# Fitting a helical minibinder to a DinB-like domain

The site on this DinB-like domain-containing protein from Ignavibacteriota posed a problem of mixed chemistry. Exposed phenylalanines and aliphatic side chains lay near a polar cluster of histidines and arginine, so a binder had to cover greasy surface without burying polar groups unpartnered. The starting design was a 63-residue minibinder with two helices. All structures and binding outcomes here were predicted by computation, and none was measured in an assay.

Target: MKQTIKELKEKFISDSELFIKEIDKLYSLTDEQLNWKPAYDVWSIAECVEHLSVTNKLYFNEMEKQFYEEQIICDDSEEIVKHKFFGKMIIKAVDPANVKKTKTFSVFKPEKSSFDNSVIDKLINIQKDLINLISISLNIDFNKYVMSSPASKFIKENFSDVLEIIRLHNQRHLLQINRIVSDKNFPN

Starting binder: MSEEERLLLEKMGRLVQKLQALFEIYRKHSKSMSKEEKRKIKKQAKKLIGQISEALAQWFLGR

Predicted complex (target, then binder):
């Protein structure tokens, strides 16, 4: 069934609020727990949180910039979401419902994880900023706003793509964080 | 930015540019292409899409 832009925005806000509640639970962890790595080449909780913060901040900054620099083009939020070609590809790549996550060889070598709990503040604050931005844009046709992807200046995403990417990417890493907490070797 | 991240971004850029070039060739010449030429371009595009999808997963999901 097709989804309206209004429905997408409402789901984004609701899932962001739930996500913030789950991330808030991480304040109960010690610095040792936040920085514990399940394996040499697997991210800690803090690294997952930092990655999300960096990615979501890049999206927020560009969305905010375009929102205030451009004239409002369309005010009908009942339009159907129209994902762009690469937007669909990224959405599929980050979707937690992707049953077989093929673990590819990561080209990233992990560095030592040495964050304090301010990394949690950073993620929560950027997610709150995203909620506020979307809340004041409920009448804007997010199919009409286009930005370059953080993954490549040659990839274009519209704002409807960006919302779904952030929503699913957050959920994917929250699942990863939960797996770390549940690891038999996790320091308790 | 790490060296590994820089290399991934460069690889991503090259793959996307190749795919866009294939799309442009198809858009401009499809009416004059044979069925076999169209099949060949679509096969190349599918391969590039797979490579881009894998690179995107590496960038967004890390480890």
């Amino acid at each position: 069934m097709k989804q309206t832009i209004k429905e997408l925005k409402e789901k984004f806000i609701s899932d962001s609020e739930l996500f913030i509640k789950e991330i808030d639970k991480l304040y109960s962890l010690t610095d040792e727990q936040l920085n514990w790595k399940p394996a040499y080449d697997v991210w800690s909780i803090a690294e997952c949180v930092e990655h999300l913060s960096v990615t979501n901040k890049l999206y927020f900054n560009e969305m905010e910039k375009q929102f205030y620099e451009e004239q409002i083009i369309c005010d009908d939020s009942e339009e159907i979401v129209k994902h762009k070609f690469f937007g669909k590809m990224i959405i599929k790549a980050v979707d937690p419902a992707n049953v077989k996550k093929t673990k590819t060889f990561s080209v990233f070598k992990p560095e030592k994880s040495s964050f304090d709990n301010s990394v949690i503040d950073k993620l929560i604050n950027i997610q709150k900023d995203l909620i506020n931005l979307i809340s004041i844009s409920l009448n804007i046709d997010f199919n009409k706003y286009v930005m370059s992807s953080p993954a490549s200046k040659f990839i274009k995403e519209n704002f409807s793509d960006v919302l779904e990417i952030i929503r699913l990417h957050n959920q994917r890493h929250l699942l990863q964080i939960n797996r770390i907490v549940s690891d038999k070797n996790f320091p308790n | 930015m790490s060296e590994e991240e820089r290399l991934l971004l460069e690889k991503m850029g090259r793959l996307v540019q190749k795919l866009q070039a294939l799309f442009e060739i198809y858009r401009k010449h499809s009416k004059s292409m044979s069925k076999e030429e169209k099949r060949k371009i679509k096969k190349q595009a599918k391969k590039l899409i797979g490579q881009i999808s894998e690179a995107l997963a590496q960038w967004f999901l890390g480890r």

Each step applied a set of replacements to the current lead, initially the starting design. Replacements always refer to the binder.

## 1. Q20R/L56K

The model suggested that Q20R/L56K left affinity far lower than before. In the current lead, Q20 on helix 1 hydrogen-bonded to the backbone of target F154, and L56 on helix 2 lay against target M89 and I90. The variant could not be placed reliably. Burying a charged lysine against those greasy residues was a plausible cause, though the replacements were not separated.

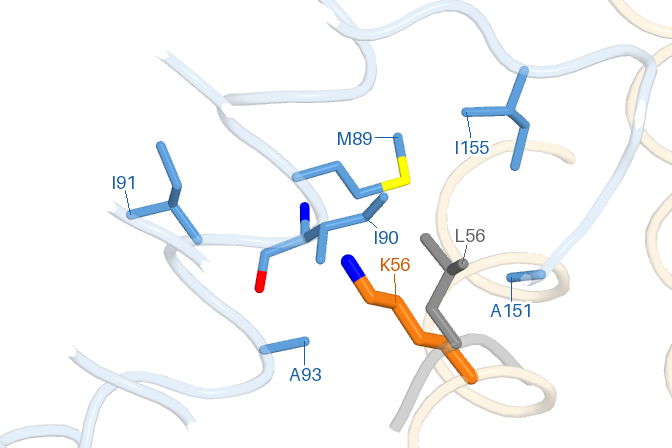
L56K overlaid on the earlier pose near target M89 and I90, with the old side chain gray, the new one orange and target residues blue. The close-ups each come from a single predicted structure, whose polar contacts are dashed; a bond that most other predictions lack is treated as absent in the text.

## 2. W59Y/L61N

Carrying W59Y/L61N, the design was predicted to be a stronger binder than the current lead. Near the end of helix 2, tyrosine preserved tryptophan's contact with target P150 and A151. L61 had rested on target V94 and R172, whereas N61 hydrogen-bonded to R172 and the backbone of A93. An amide may have suited this polar edge better, despite binder F60 losing target I165 and binder R63 losing its bond to target Q176. Both replacements were carried forward.

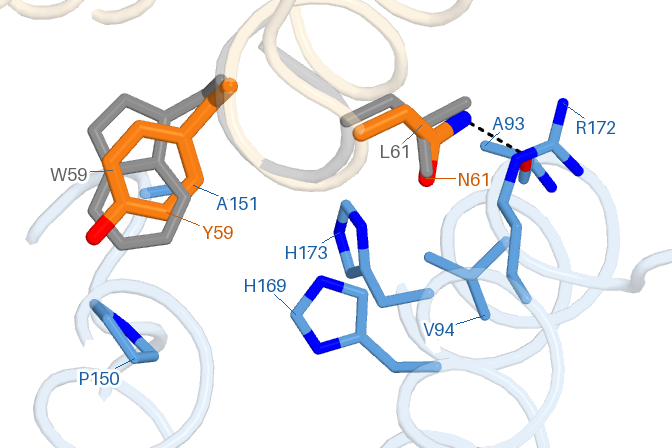
L61N and W59Y beside target A93, P150, A151 and R172.

## 3. L9D/V16M/I49F/I52F

If L9D/V16M/I49F/I52F were made, binding would be expected to be severely compromised. D9 traded packing on target A151 for hydrogen bonds to S152 and the K153 backbone. M16 lost target I155, while F49 added target F86 and F52 reached I155. Binder Q17 and Q20 both let go of target F154, suggesting that the extra bulk had displaced helix 1.

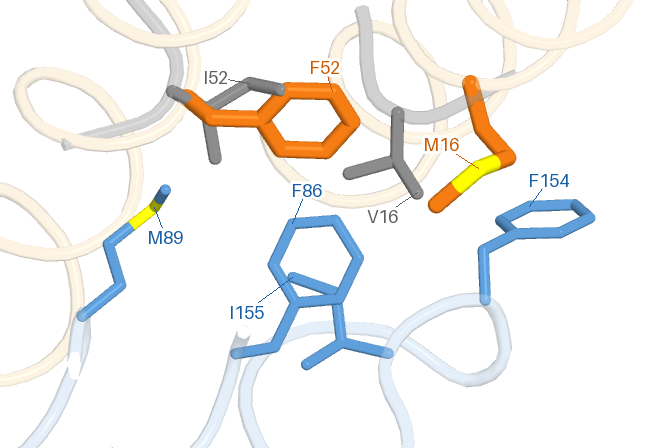
V16M and I52F among target F86, M89, F154 and I155.

## 4. M12I/V16A/Q17K/R63N

M12I/V16A/Q17K/R63N left predicted binding essentially unchanged. I12 settled on target A151, which methionine had only grazed, and K17 stayed on target F154. A16 kept target I155 but lost F86 and F154. At the binder's tail, R63 had leaned on target D41, while N63 hydrogen-bonded to the backbones of D41 and W43. Gains and losses may have cancelled, and the current lead stayed.

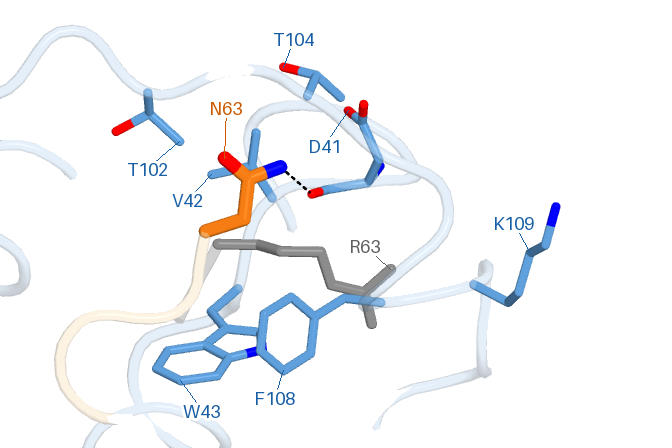
R63N beside target D41, V42 and W43.

## 5. S2D/Q20H/L56Q/Y59R

Modelling put the affinity of S2D/Q20H/L56Q/Y59R far below that of the current lead, with no dependable binding arrangement. S2 had scarcely reached the target, and Q20 had bonded to the target F154 backbone. Binder L56 had covered target M89 and I90, and binder Y59 target P150 and A151. Putting polar or charged groups on both nonpolar patches probably cost much of the hydrophobic burial.

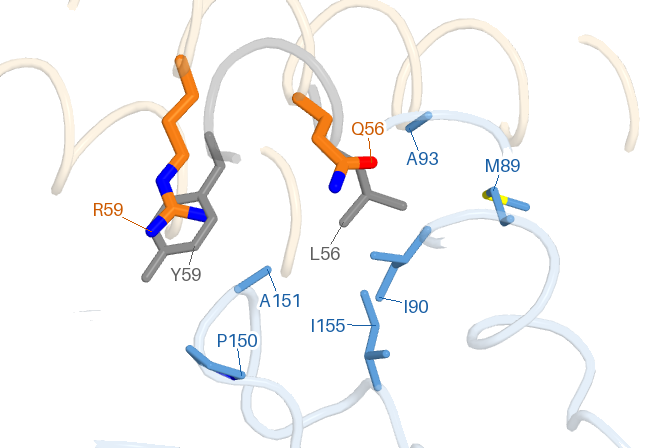
L56Q and Y59R overlaid on the earlier pose near target M89, I90, P150 and A151.

## 6. E4A/M12I/F60Y/R63N

With E4A/M12I/F60Y/R63N, the design was predicted to bind more strongly than the current lead. A4 touched target V107, where glutamate had made no lasting contact, and I12 and N63 repeated their interactions from step 4.

Binder Y60 retained phenylalanine's backbone hydrogen bonds to target H51, H169 and H173, and its packing against target T55, Y59, I90, V94 and H169. Its hydroxyl added hydrogen bonds to target Y59 and S149. Satisfying polar groups within this pocket was an attractive explanation, although F60Y was not tested alone. All four replacements were carried forward.

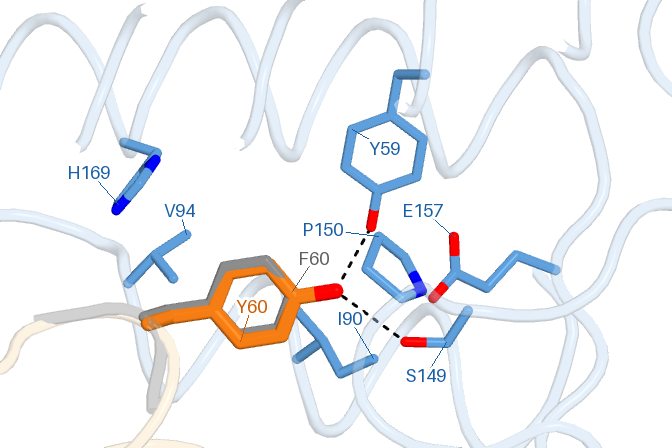
F60Y among target Y59, I90, V94, S149 and H169.

## 7. E5Q/F23Y/I52T/Y60H

Binding would be expected to suffer greatly if E5Q/F23Y/I52T/Y60H were made. Q5 remained on target F108, but Y23 left target F85 and T52 lost target F86. H60 kept packing only on target I90 and V94, and lost the bonds to target Y59, S149 and H173. The smaller ring seemed to underfill the pocket while the other replacements thinned the hydrophobic contact.

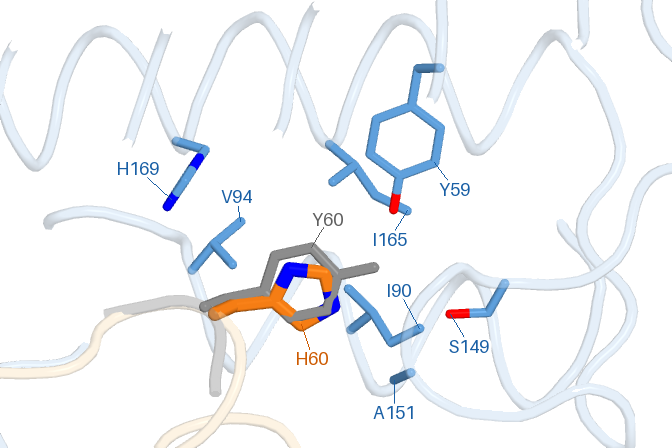
Y60H among target Y59, I90, V94, S149 and H169.

## 8. E5I/L19W/I49F/L56Q

E5I/L19W/I49F/L56Q sharply weakened predicted binding. I5 lost target F108, W19 added target F85 to F86, and F49 kept isoleucine's partners. Q56 still met target I90 and I155 but lost M89, and binder F23 came off target F85. An amide in leucine's greasy seat was again suspect, as was crowding by the larger rings.

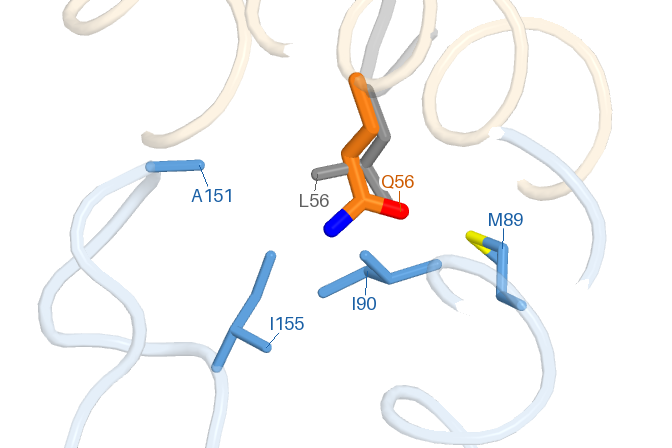
L56Q beside target M89, I90 and I155.

## 9. Y60Q/G62L

The model suggested much lower affinity after Y60Q/G62L. The binder shifted, and Q60 left the pocket for target A93, V94 and R172, while binder N63 took over bonds to target H51 and H169. Binder I49 and S53 slipped off target M89. L62, like glycine, only brushed target W43. The ring at position 60 may have helped hold the helix in register.

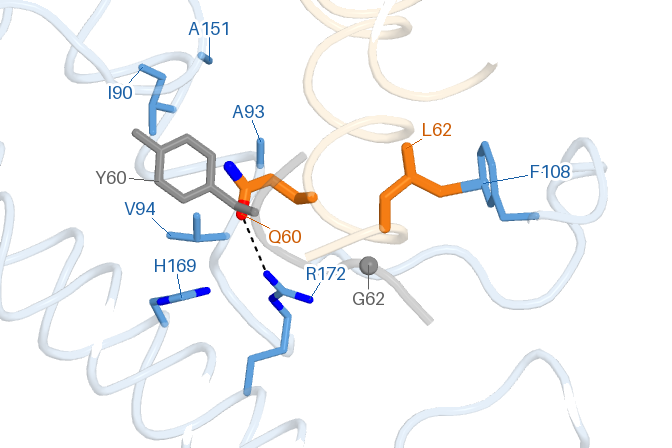
Y60Q and G62L near target A93, V94, F108 and R172.

## 10. E54Q/N61W

Carrying E54Q/N61W, the design was predicted to be a weaker binder than the current lead. Position 54 gave up a faint touch on target T102 and K103. W61 kept asparagine's contacts with target A93 and R172, but binder Y60 lost its bond to target S149, and binder N63 its bond to target W43. The bulky indole may have nudged its neighbours out of place.

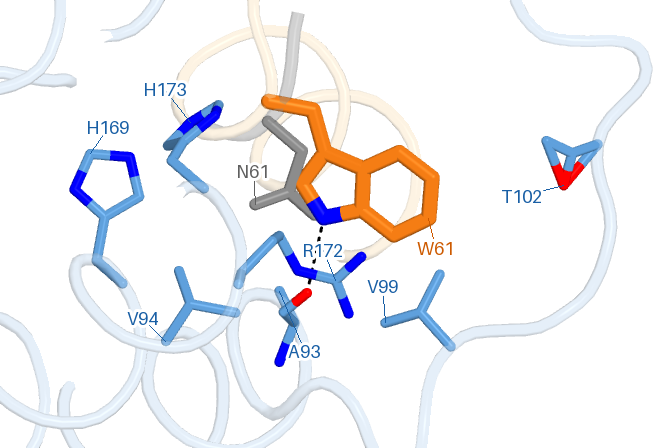
N61W near target A93, V94 and R172.

## 11. E5Q/Q17M/S53W/G62F

If E5Q/Q17M/S53W/G62F were introduced, predicted binding would be badly impaired. Q5 loosened from target F108, and M17 stayed on target F154. W53 extended beyond target M89 to A93, N98 and K100, while F62 gained packing on target W43, T104 and F108. These broader contacts did not explain the loss.

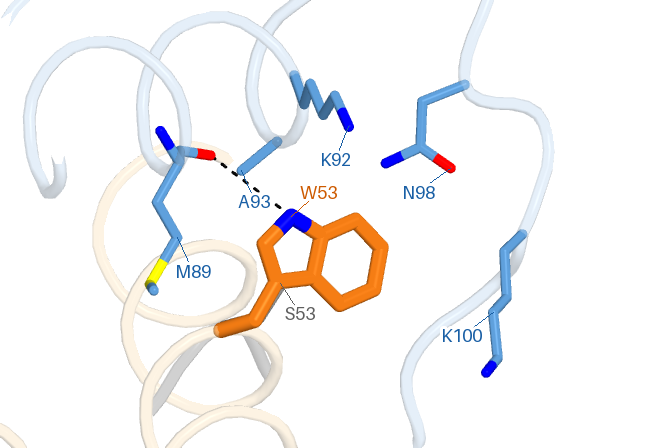
S53W beside target M89, A93, N98 and K100.

## 12. M1G/L8M/V16I/Q20R

M1G/L8M/V16I/Q20R weakened binding in the prediction. G1 lost a marginal contact with target E111, and M8 gained target F108. I16 kept valine's partners, and R20 preserved the bond to the target F154 backbone. Binder I12 lost target A151, perhaps through a small movement of helix 1. Arginine at 20 evidently allowed a bound pose, pointing towards L56K as the larger problem in step 1.

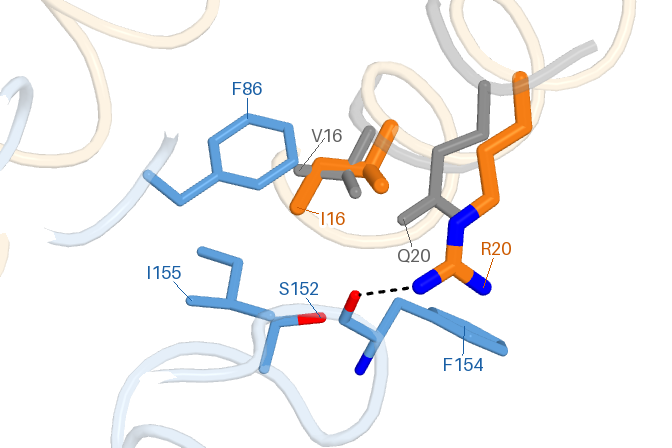
V16I and Q20R near target F86, F154 and I155.

## 13. Q17E/Q20G/F23Y/N63D

Computed affinity was lower with Q17E/Q20G/F23Y/N63D than before. E17 stayed on target F154, but G20 had no side chain to bond to its backbone, and Y23 again left target F85. D63 lost the bonds to target D41 and W43, possibly because its negative charge was repelled by D41. Binder L19 and I49 also came away from target F86 and M89, respectively.

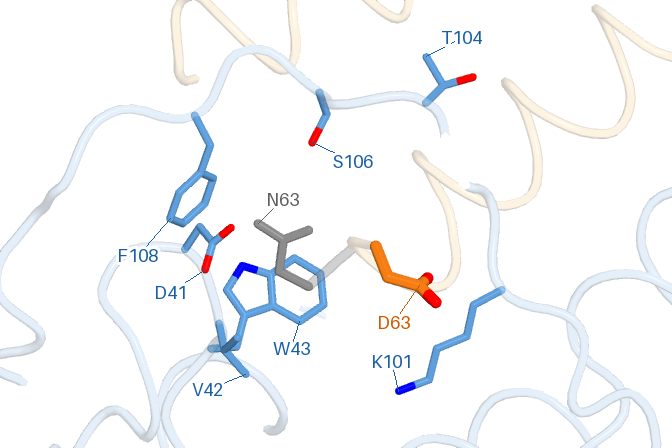
N63D near target D41, V42 and W43.

## 14. Q20N/Q58I

Carrying Q20N/Q58I, the design was expected to bind about as well as the current lead, which was retained. The shorter N20 lost the bond to the target F154 backbone, and position 58 moved from target F105 to T104 and F108. Either that bond mattered little or the new packing compensated.

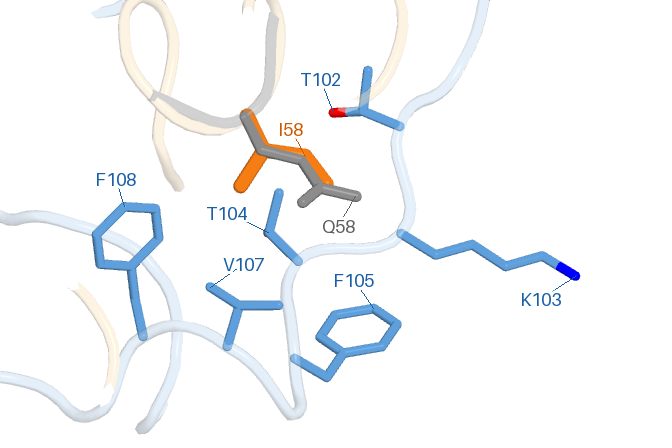
Q58I beside target T104, F105 and F108.

## 15. E5L/Q17K

If E5L/Q17K were made, predicted binding would be about the same, so neither was kept. L5 made only glancing contact with target F108, while K17 lay on target F154 as glutamine had. Position 17 seemed to need only a long side chain running alongside the ring.

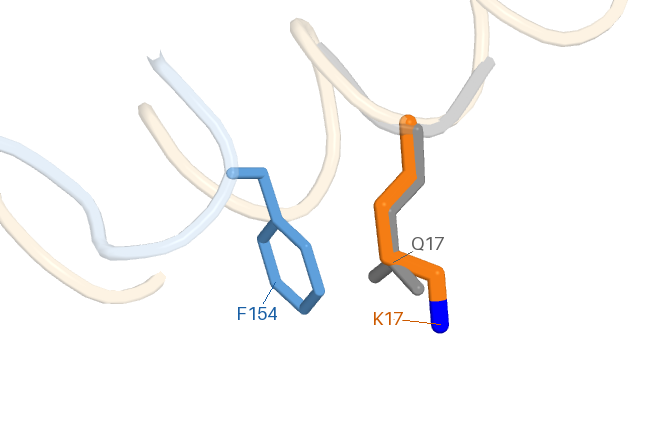
Q17K against target F154.

## 16. Q58M/Y59N

Q58M/Y59N reduced predicted binding. M58 kept target F105 and added K103, but binder N59 lost target P150 and hardly reached A151. Binder I12 and Y60 also lost target A151 and T55, respectively. Aromatic rings stack well on proline, and a short amide was probably a poor substitute.

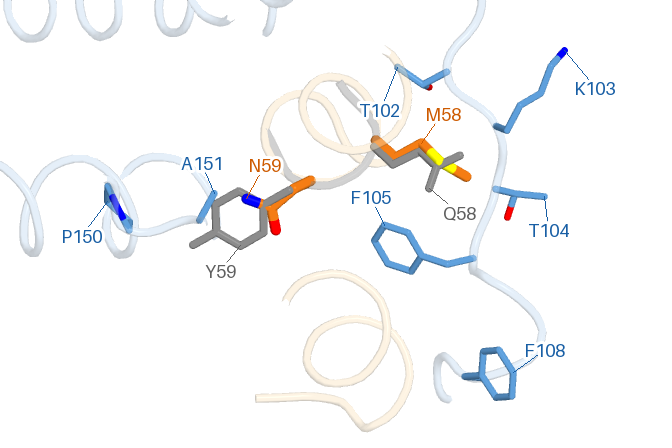
Q58M and Y59N near target K103, F105, P150 and A151.

## 17. L9M/Y60N

The model suggested that L9M/Y60N left affinity lower than before. M9 loosened from target A151. N60 preserved the backbone bonds to the target histidines, but packed only on target V94 and lost the bonds to target Y59 and S149. Backbone anchoring apparently could not make up for an emptied pocket.

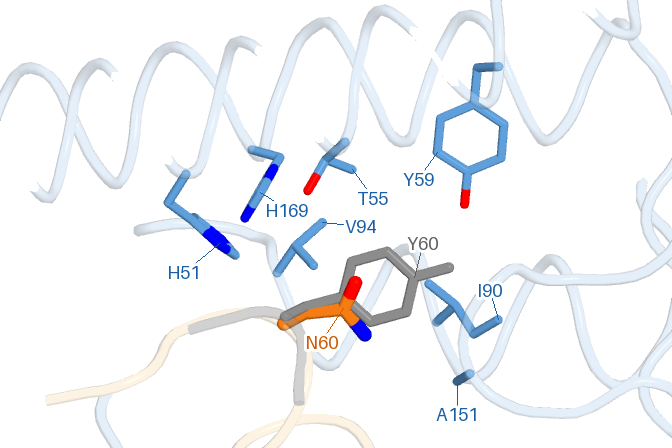
Y60N among target H51, Y59, I90, V94 and H169.

## What this target wants

The best design came from step 6 and carried E4A/M12I/W59Y/F60Y/L61N/R63N relative to the start. It was predicted to bind far better than the starting design, with a confidently modelled interface.

Final binder: MSEAERLLLEKIGRLVQKLQALFEIYRKHSKSMSKEEKRKIKKQAKKLIGQISEALAQYYNGN

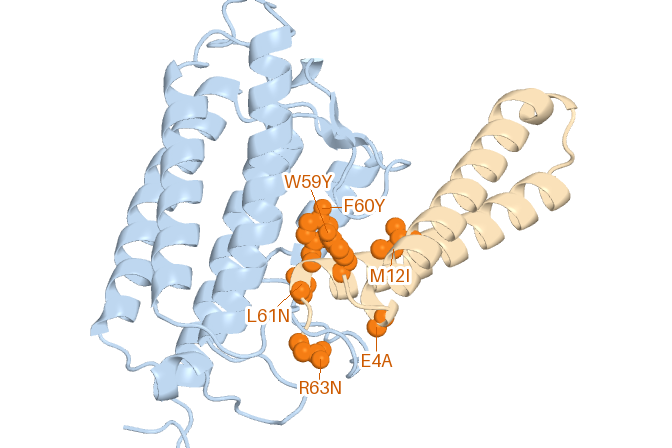
The final complex, with the target pale blue, the binder pale orange and side chains that differ from the start as orange spheres.

The predictions favored an anchor at the end of helix 2. Binder position 60 suited a large aromatic, with tyrosine filling the pocket by target I90 and V94 and bonding to target Y59 and S149, while its backbone engaged the histidines. Variants with histidine, glutamine or asparagine there all fared worse. Around it, the predictions favored an aromatic at 59 against target P150, and small neutral amides at 61 and 63 bonding to the target backbone.

They also favored moderately sized hydrophobic residues over target F85, F86, M89, I90 and I155, supplied by binder V16, L19, F23, I49, I52 and L56, with L9 and I12 covering target A151. Binder positions 17, 20 and 58 appeared more tolerant.

The features to avoid were polar or charged side chains at 56, a hydroxyl at 23, an acid at 63, and added bulk at 49, 52, 53, 61 or 62. Because replacements always came in groups, these preferences remained inferences, and more contact alone did not ensure stronger predicted binding.